Q: The target is a bacterial thioredoxin-related protein: MRKLILLLVLTLFVASCSRNKESVSSPQIKDITPKSSYNLLIVESESCIYCKQLDKDMRENESLKKALIGIDIHKLLYESNAKVRYKFGKEEGINQEDELVKMLGVNSFPYLIFYDKDGRIILSIPGYIEPKTFACVADYIKDNQYKRKSLQDYLKDKKCA
The starting minibinder is: DKEIEERIKKLVERGKEALKKAKSPQEATAILTALKEEVRKIDPDSHPFPVIMYDYDDDLIYYQFYKLDKNHDTRKFFEIKQ

A: All structures and binding outcomes here are computed rather than measured.

Q: Assume Thr29His is introduced into the binder's second helix. Is binding predicted to drop?

A: Yes, it is predicted to drop. Threonine rests against target Tyr111 and Pro126. Histidine hydrogen-bonds to Tyr111 and the Gly105 backbone but leaves Pro126, so the ring may fit too poorly for its new bonds to compensate.

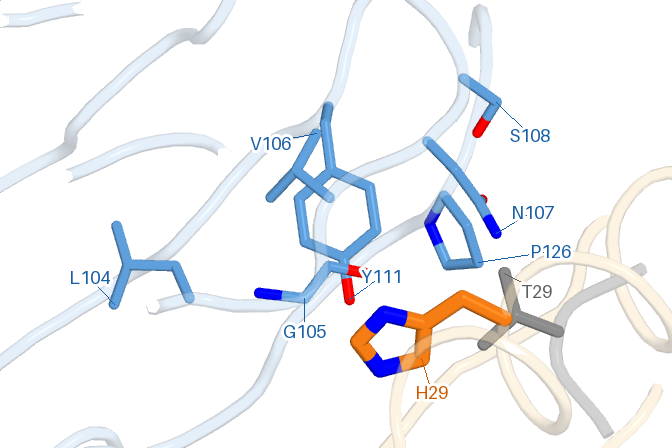
Thr29His near target Gly105, Tyr111 and Pro126, with the old side chain gray, the new one orange and target residues blue. Dashes in these pictures mark polar contacts in a single prediction; the description keeps to bonds found in a majority of the models.

Q: With Phe49Tyr in the first strand, would the binder hold on more firmly?

A: No, about as firmly in the prediction. Both rings touch target Ile129 and Thr133, though tyrosine loses Leu155. Keeping an aromatic ring seems to suffice.

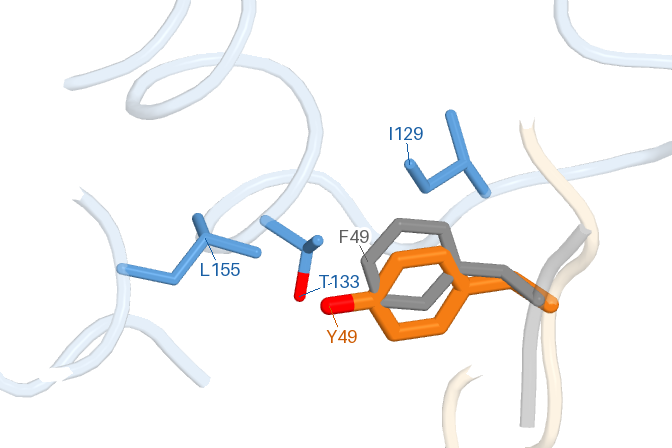
Phe49Tyr beside target Ile129, Thr133 and Leu155.

Q: Would a mutant with Lys36Glu and Pro50Arg be preferred over the parent sequence?

A: No, the parent sequence is predicted to bind far better. Its Lys36, in the second helix, hydrogen-bonds to the target's Tyr128 backbone, and Pro50, in the first strand, meets target Pro126. The mutant cannot be placed reliably. Glutamate cannot donate that bond, and arginine brings charge to a nonpolar contact, so either could be responsible.

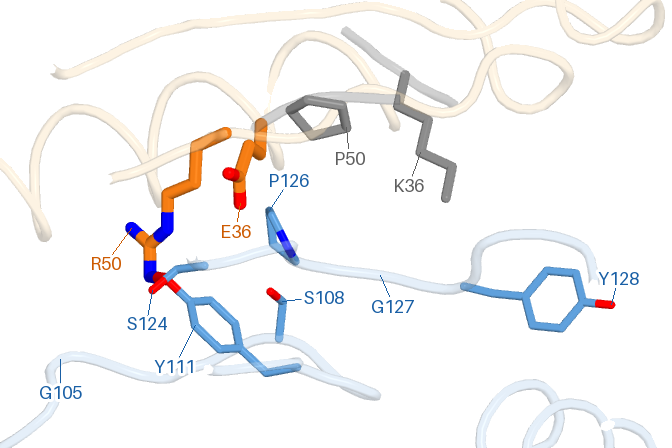
Lys36Glu and Pro50Arg near target Pro126, Gly127 and Tyr128.

Q: Are Tyr54Val and Asp69Glu together expected to increase affinity?

A: No change is expected. In the first strand, valine loses tyrosine's side-chain contacts with target Ile122 and Leu123 but keeps Ile121 and the backbone hydrogen bond to Ile122, which may matter more than the ring. Second-strand Asp69 only grazes target Ala161, and glutamate finds no lasting contact.

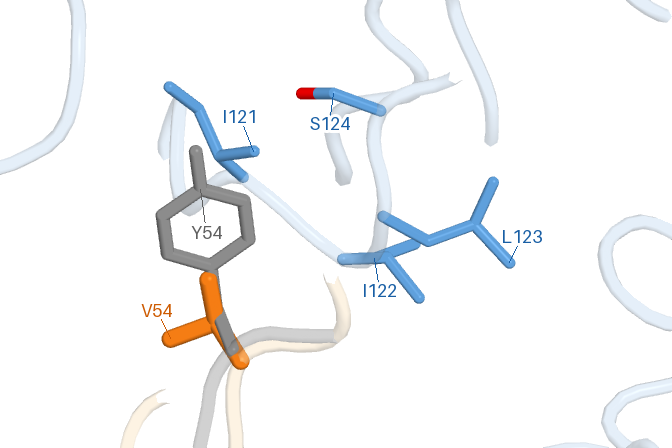
Tyr54Val along target Ile121, Ile122 and Leu123.

Q: What is the expected outcome of Gln26Thr in the second helix?

A: Probably unchanged binding. Both side chains touch target Gly105, a contact that apparently doesn't need glutamine's length.

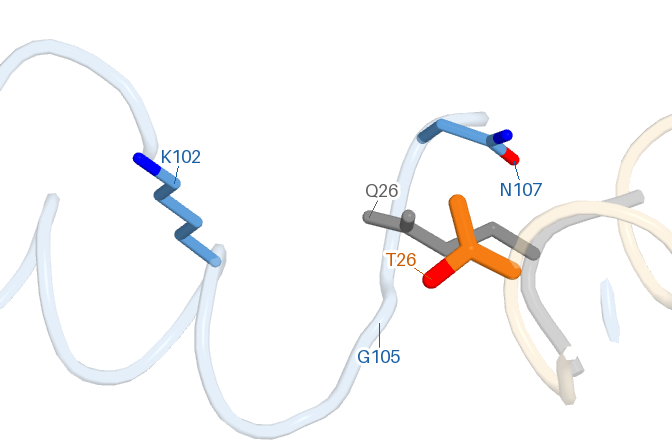
Gln26Thr near target Lys102, Gly105 and Asn107.

Q: Is predicted binding impaired by Phe49Leu with Pro50Glu?

A: Yes, severely, and no dependable bound structure emerges. The original pair covers target Pro126, Ile129, Thr133 and Leu155. Losing the ring or placing a charge on this largely nonpolar surface could explain it, but the swaps aren't separated.

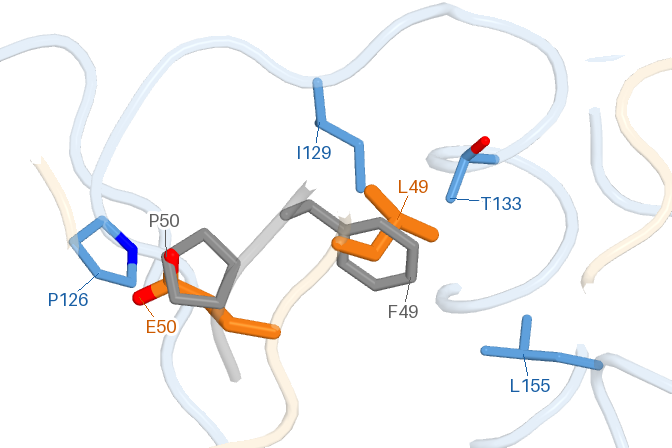
Phe49Leu and Pro50Glu laid onto the parent sequence's pose, beside target Pro126, Ile129, Thr133 and Leu155.

Q: Assume Leu68Ser is made in the second strand. Is binding predicted to drop?

A: No, it is predicted to rise, and this mutant becomes the parent sequence. Leucine touches target Thr133 and Ala161. Serine gives up Thr133 and hydrogen-bonds to the Ala161 backbone, while binder Thr74 gains a bond to the target's Cys160 backbone. A small polar residue may leave more room for the end of the target chain.

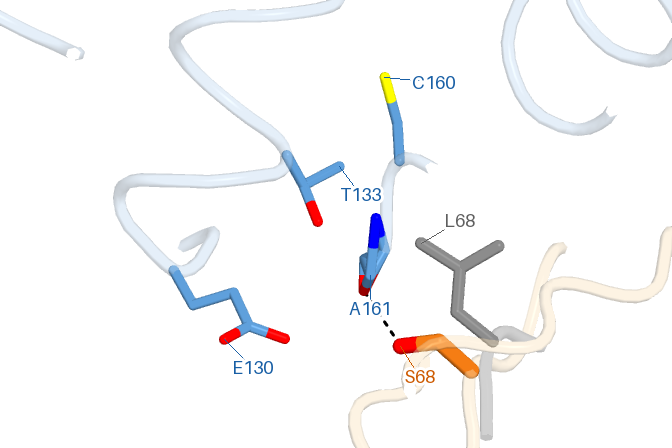
Leu68Ser near target Thr133, Cys160 and Ala161.

Q: With Pro50Ala, would the binder hold on more firmly?

A: No, the modelled grip is about the same. Alanine still meets target Pro126, while binder Lys36 moves its hydrogen bond from the target's Tyr128 backbone to that of Pro126. A small nonpolar side chain appears sufficient.

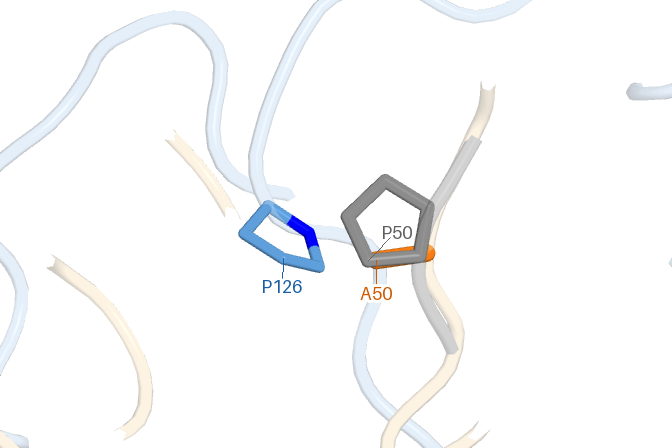
Pro50Ala against target Pro126.

Q: Would Ala30Gly with His72Asn be preferred over the parent sequence?

A: No, neither sequence is predicted to bind better. Ala30, in the second helix, merely brushes target Asn107, and glycine has no stable contact. In the third strand, asparagine keeps histidine's contact with target Ala161 but loses Lys132. Both positions look peripheral.

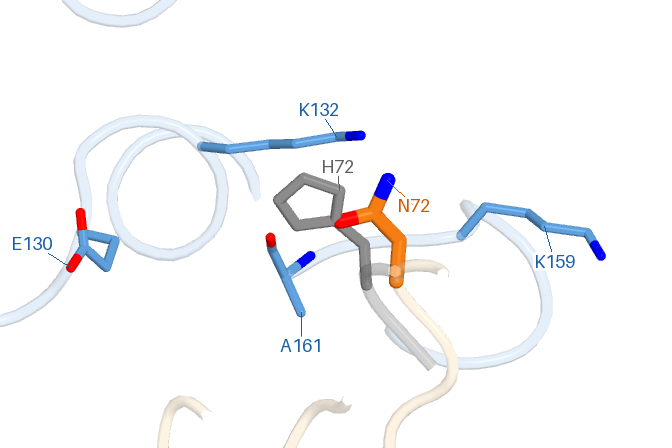
His72Asn near target Glu130, Lys132 and Ala161.

Q: Is His72Gly alone expected to increase affinity?

A: No change is expected. Histidine's contacts with target Lys132 and Ala161 give way to faint ones with the chain's end, suggesting this side chain is dispensable. Binder Ser68 also loses its hydrogen bond, as in the previous two mutants, so that bond alone probably doesn't explain serine's advantage.

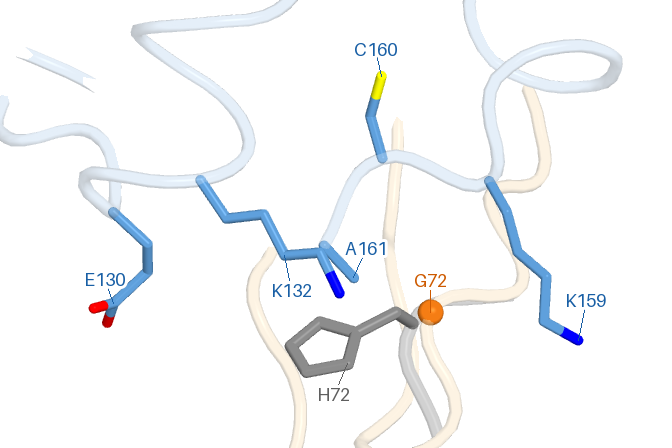
His72Gly near target Lys132, Lys159, Cys160 and Ala161.

Q: What is the expected outcome of Ala30Tyr?

A: Probably unchanged binding. Like alanine, tyrosine only skims target Asn107, so the added bulk seems to find no surface to cover.

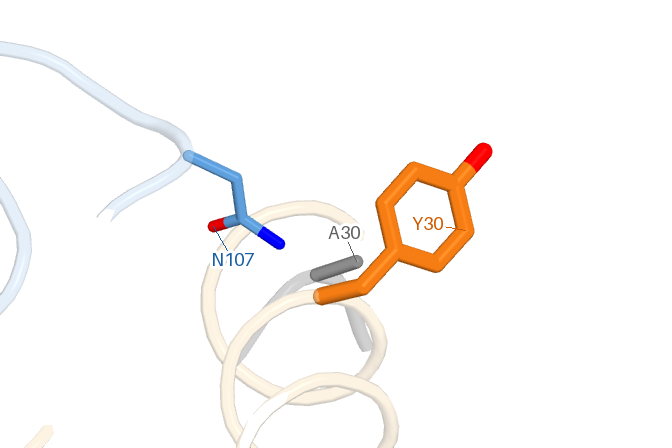
Ala30Tyr near target Asn107.

Q: Is predicted binding impaired by Tyr56Asp with Tyr66Leu?

A: Yes, greatly. Binder Tyr56, in a loop, lies against target Arg120 and Ile121 and hydrogen-bonds to the Ile121 backbone. Second-strand Tyr66 covers target Leu151, Gln152 and Leu155 and bonds to the Gln152 backbone. The shorter replacements lose both bonds and hardly reach Arg120 and Leu151. At least one tyrosine is probably an anchor.

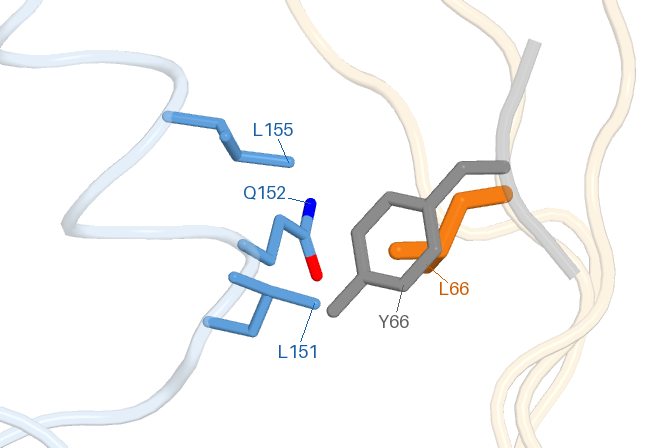
Tyr66Leu beside target Leu151, Gln152 and Leu155.

Q: Assume Thr29Val and Lys76Leu are introduced together. Is binding predicted to drop?

A: No, it is predicted to rise, making this the new parent sequence. Valine loses threonine's contact with target Pro126 and only grazes Tyr111. In the third strand, leucine still touches target Gln152, without lysine's hydrogen bond. Binder Arg40 and His47 now reach target Tyr50, and binder Lys36 bonds to the target's Pro126 backbone instead of Tyr128. A shift in seating may explain the gain, but neither swap can be credited alone.

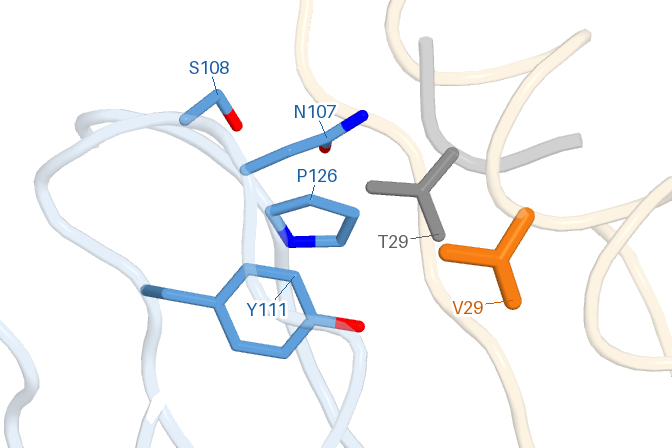
Thr29Val near target Ser108, Tyr111 and Pro126.

Q: With Thr74Leu in the third strand, would the binder hold on more firmly?

A: No, less firmly in the prediction. Leucine trades threonine's contact with target Ala161 for Leu155. Binder His47 leaves target Tyr50 and Tyr128, and binder Lys36 loses its backbone partner, so the bulk may unsettle the wider interface.

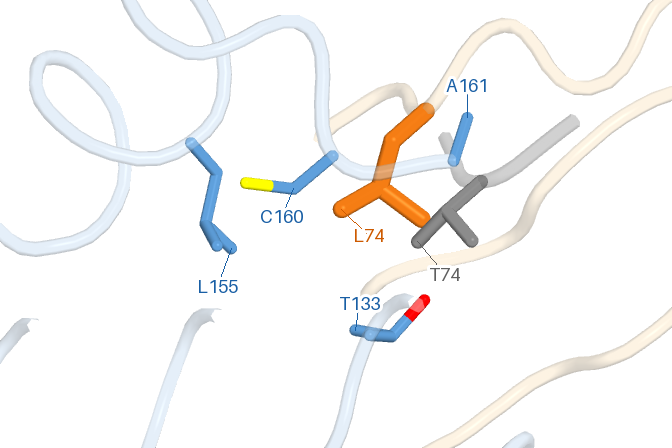
Thr74Leu near target Leu155, Cys160 and Ala161.

Q: Would Phe49Met be preferred over the parent sequence?

A: No, the parent sequence is predicted to bind better. Methionine touches the same target residues, Ile125, Ile129 and Thr133, but the binder loses its contacts with target Tyr50. Since tyrosine is tolerated here, a rigid ring may seat the strand better than a flexible chain.

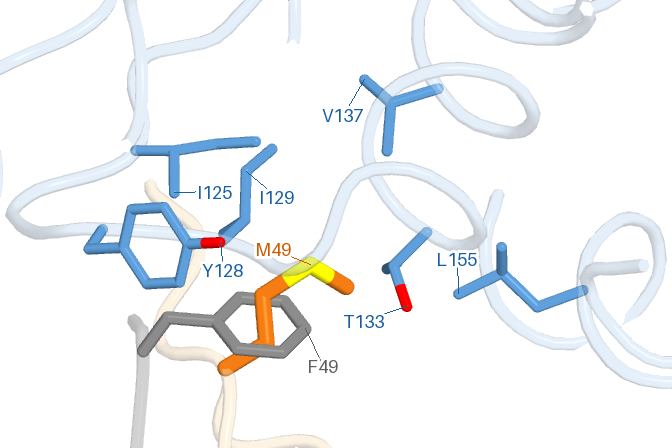
Phe49Met beside target Ile125, Ile129 and Thr133.

Q: Are Thr33Trp and Tyr54Phe together expected to increase affinity?

A: No, a decrease is expected. In the second helix, tryptophan replaces threonine's light touch with contacts on target Ser108, Phe109, Pro126 and Gly127, while binder Lys36 loses its bond to Pro126. Phenylalanine keeps tyrosine's contacts with target Ile121 and Ile122. Crowding by tryptophan is plausible, though neither swap is isolated.

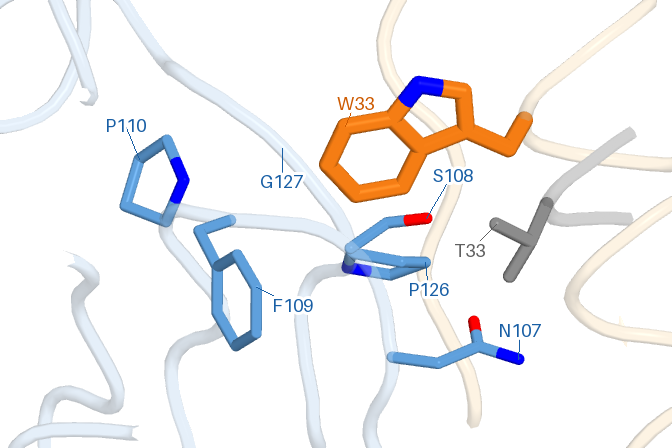
Thr33Trp near target Ser108, Phe109, Pro126 and Gly127.

Q: What is the expected outcome of Pro50Phe with Ser68Tyr?

A: Probably diminished binding. Phenylalanine still meets target Pro126. Where serine now only brushes the target, tyrosine hydrogen-bonds to its Thr133 and touches Ala161. Yet binder Lys36 loses its bond to Pro126, and the contacts with target Tyr50 vanish. Either ring may be too large.

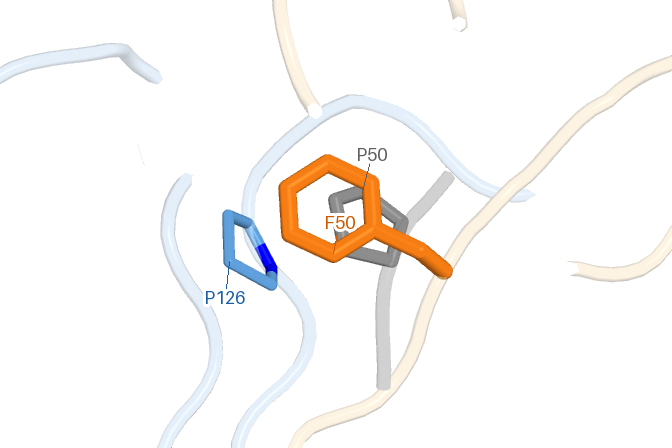
Pro50Phe against target Pro126.

Q: Which design is best overall?

A: The one carrying Thr29Val, Leu68Ser and Lys76Leu. It has a confidently modelled interface and is predicted to bind far better than the start: DKEIEERIKKLVERGKEALKKAKSPQEAVAILTALKEEVRKIDPDSHPFPVIMYDYDDDLIYYQFYKSDKNHDTRLFFEIKQ

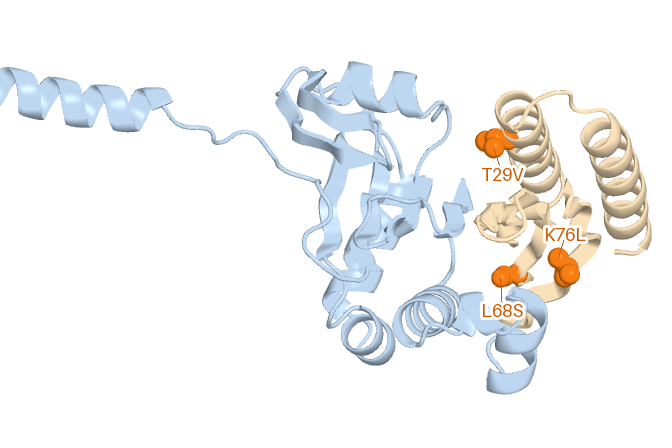
The final complex, with the target pale blue, the binder pale orange and side chains that differ from the start as orange spheres.

Q: What does this target want from a binder?

A: The predictions favor a strand that pairs with the target's, through backbone bonds from binder Ile52 to target Ser124 and binder Tyr54 to target Ile122. Along the binder's strand, they favor an aromatic ring at 49 and a small nonpolar residue at 50, with Val51 and Met53 covering hydrophobic target residues. Binder Tyr56 and Tyr66, which combine broad contact with hydrogen bonds, are best kept, as is Lys36, though each is changed only in a pair.

They also favor small polar residues at binder positions 68 and 74, and Val29 together with Leu76, a pairing that brings binder Arg40 and His47 against target Tyr50. Binder positions 26, 30, 54 and 72 look tolerant. Histidine at 29, methionine at 49 and leucine at 74 are best avoided and, on evidence from paired swaps only, so are charge at 50 and large rings at 33, 50 or 68.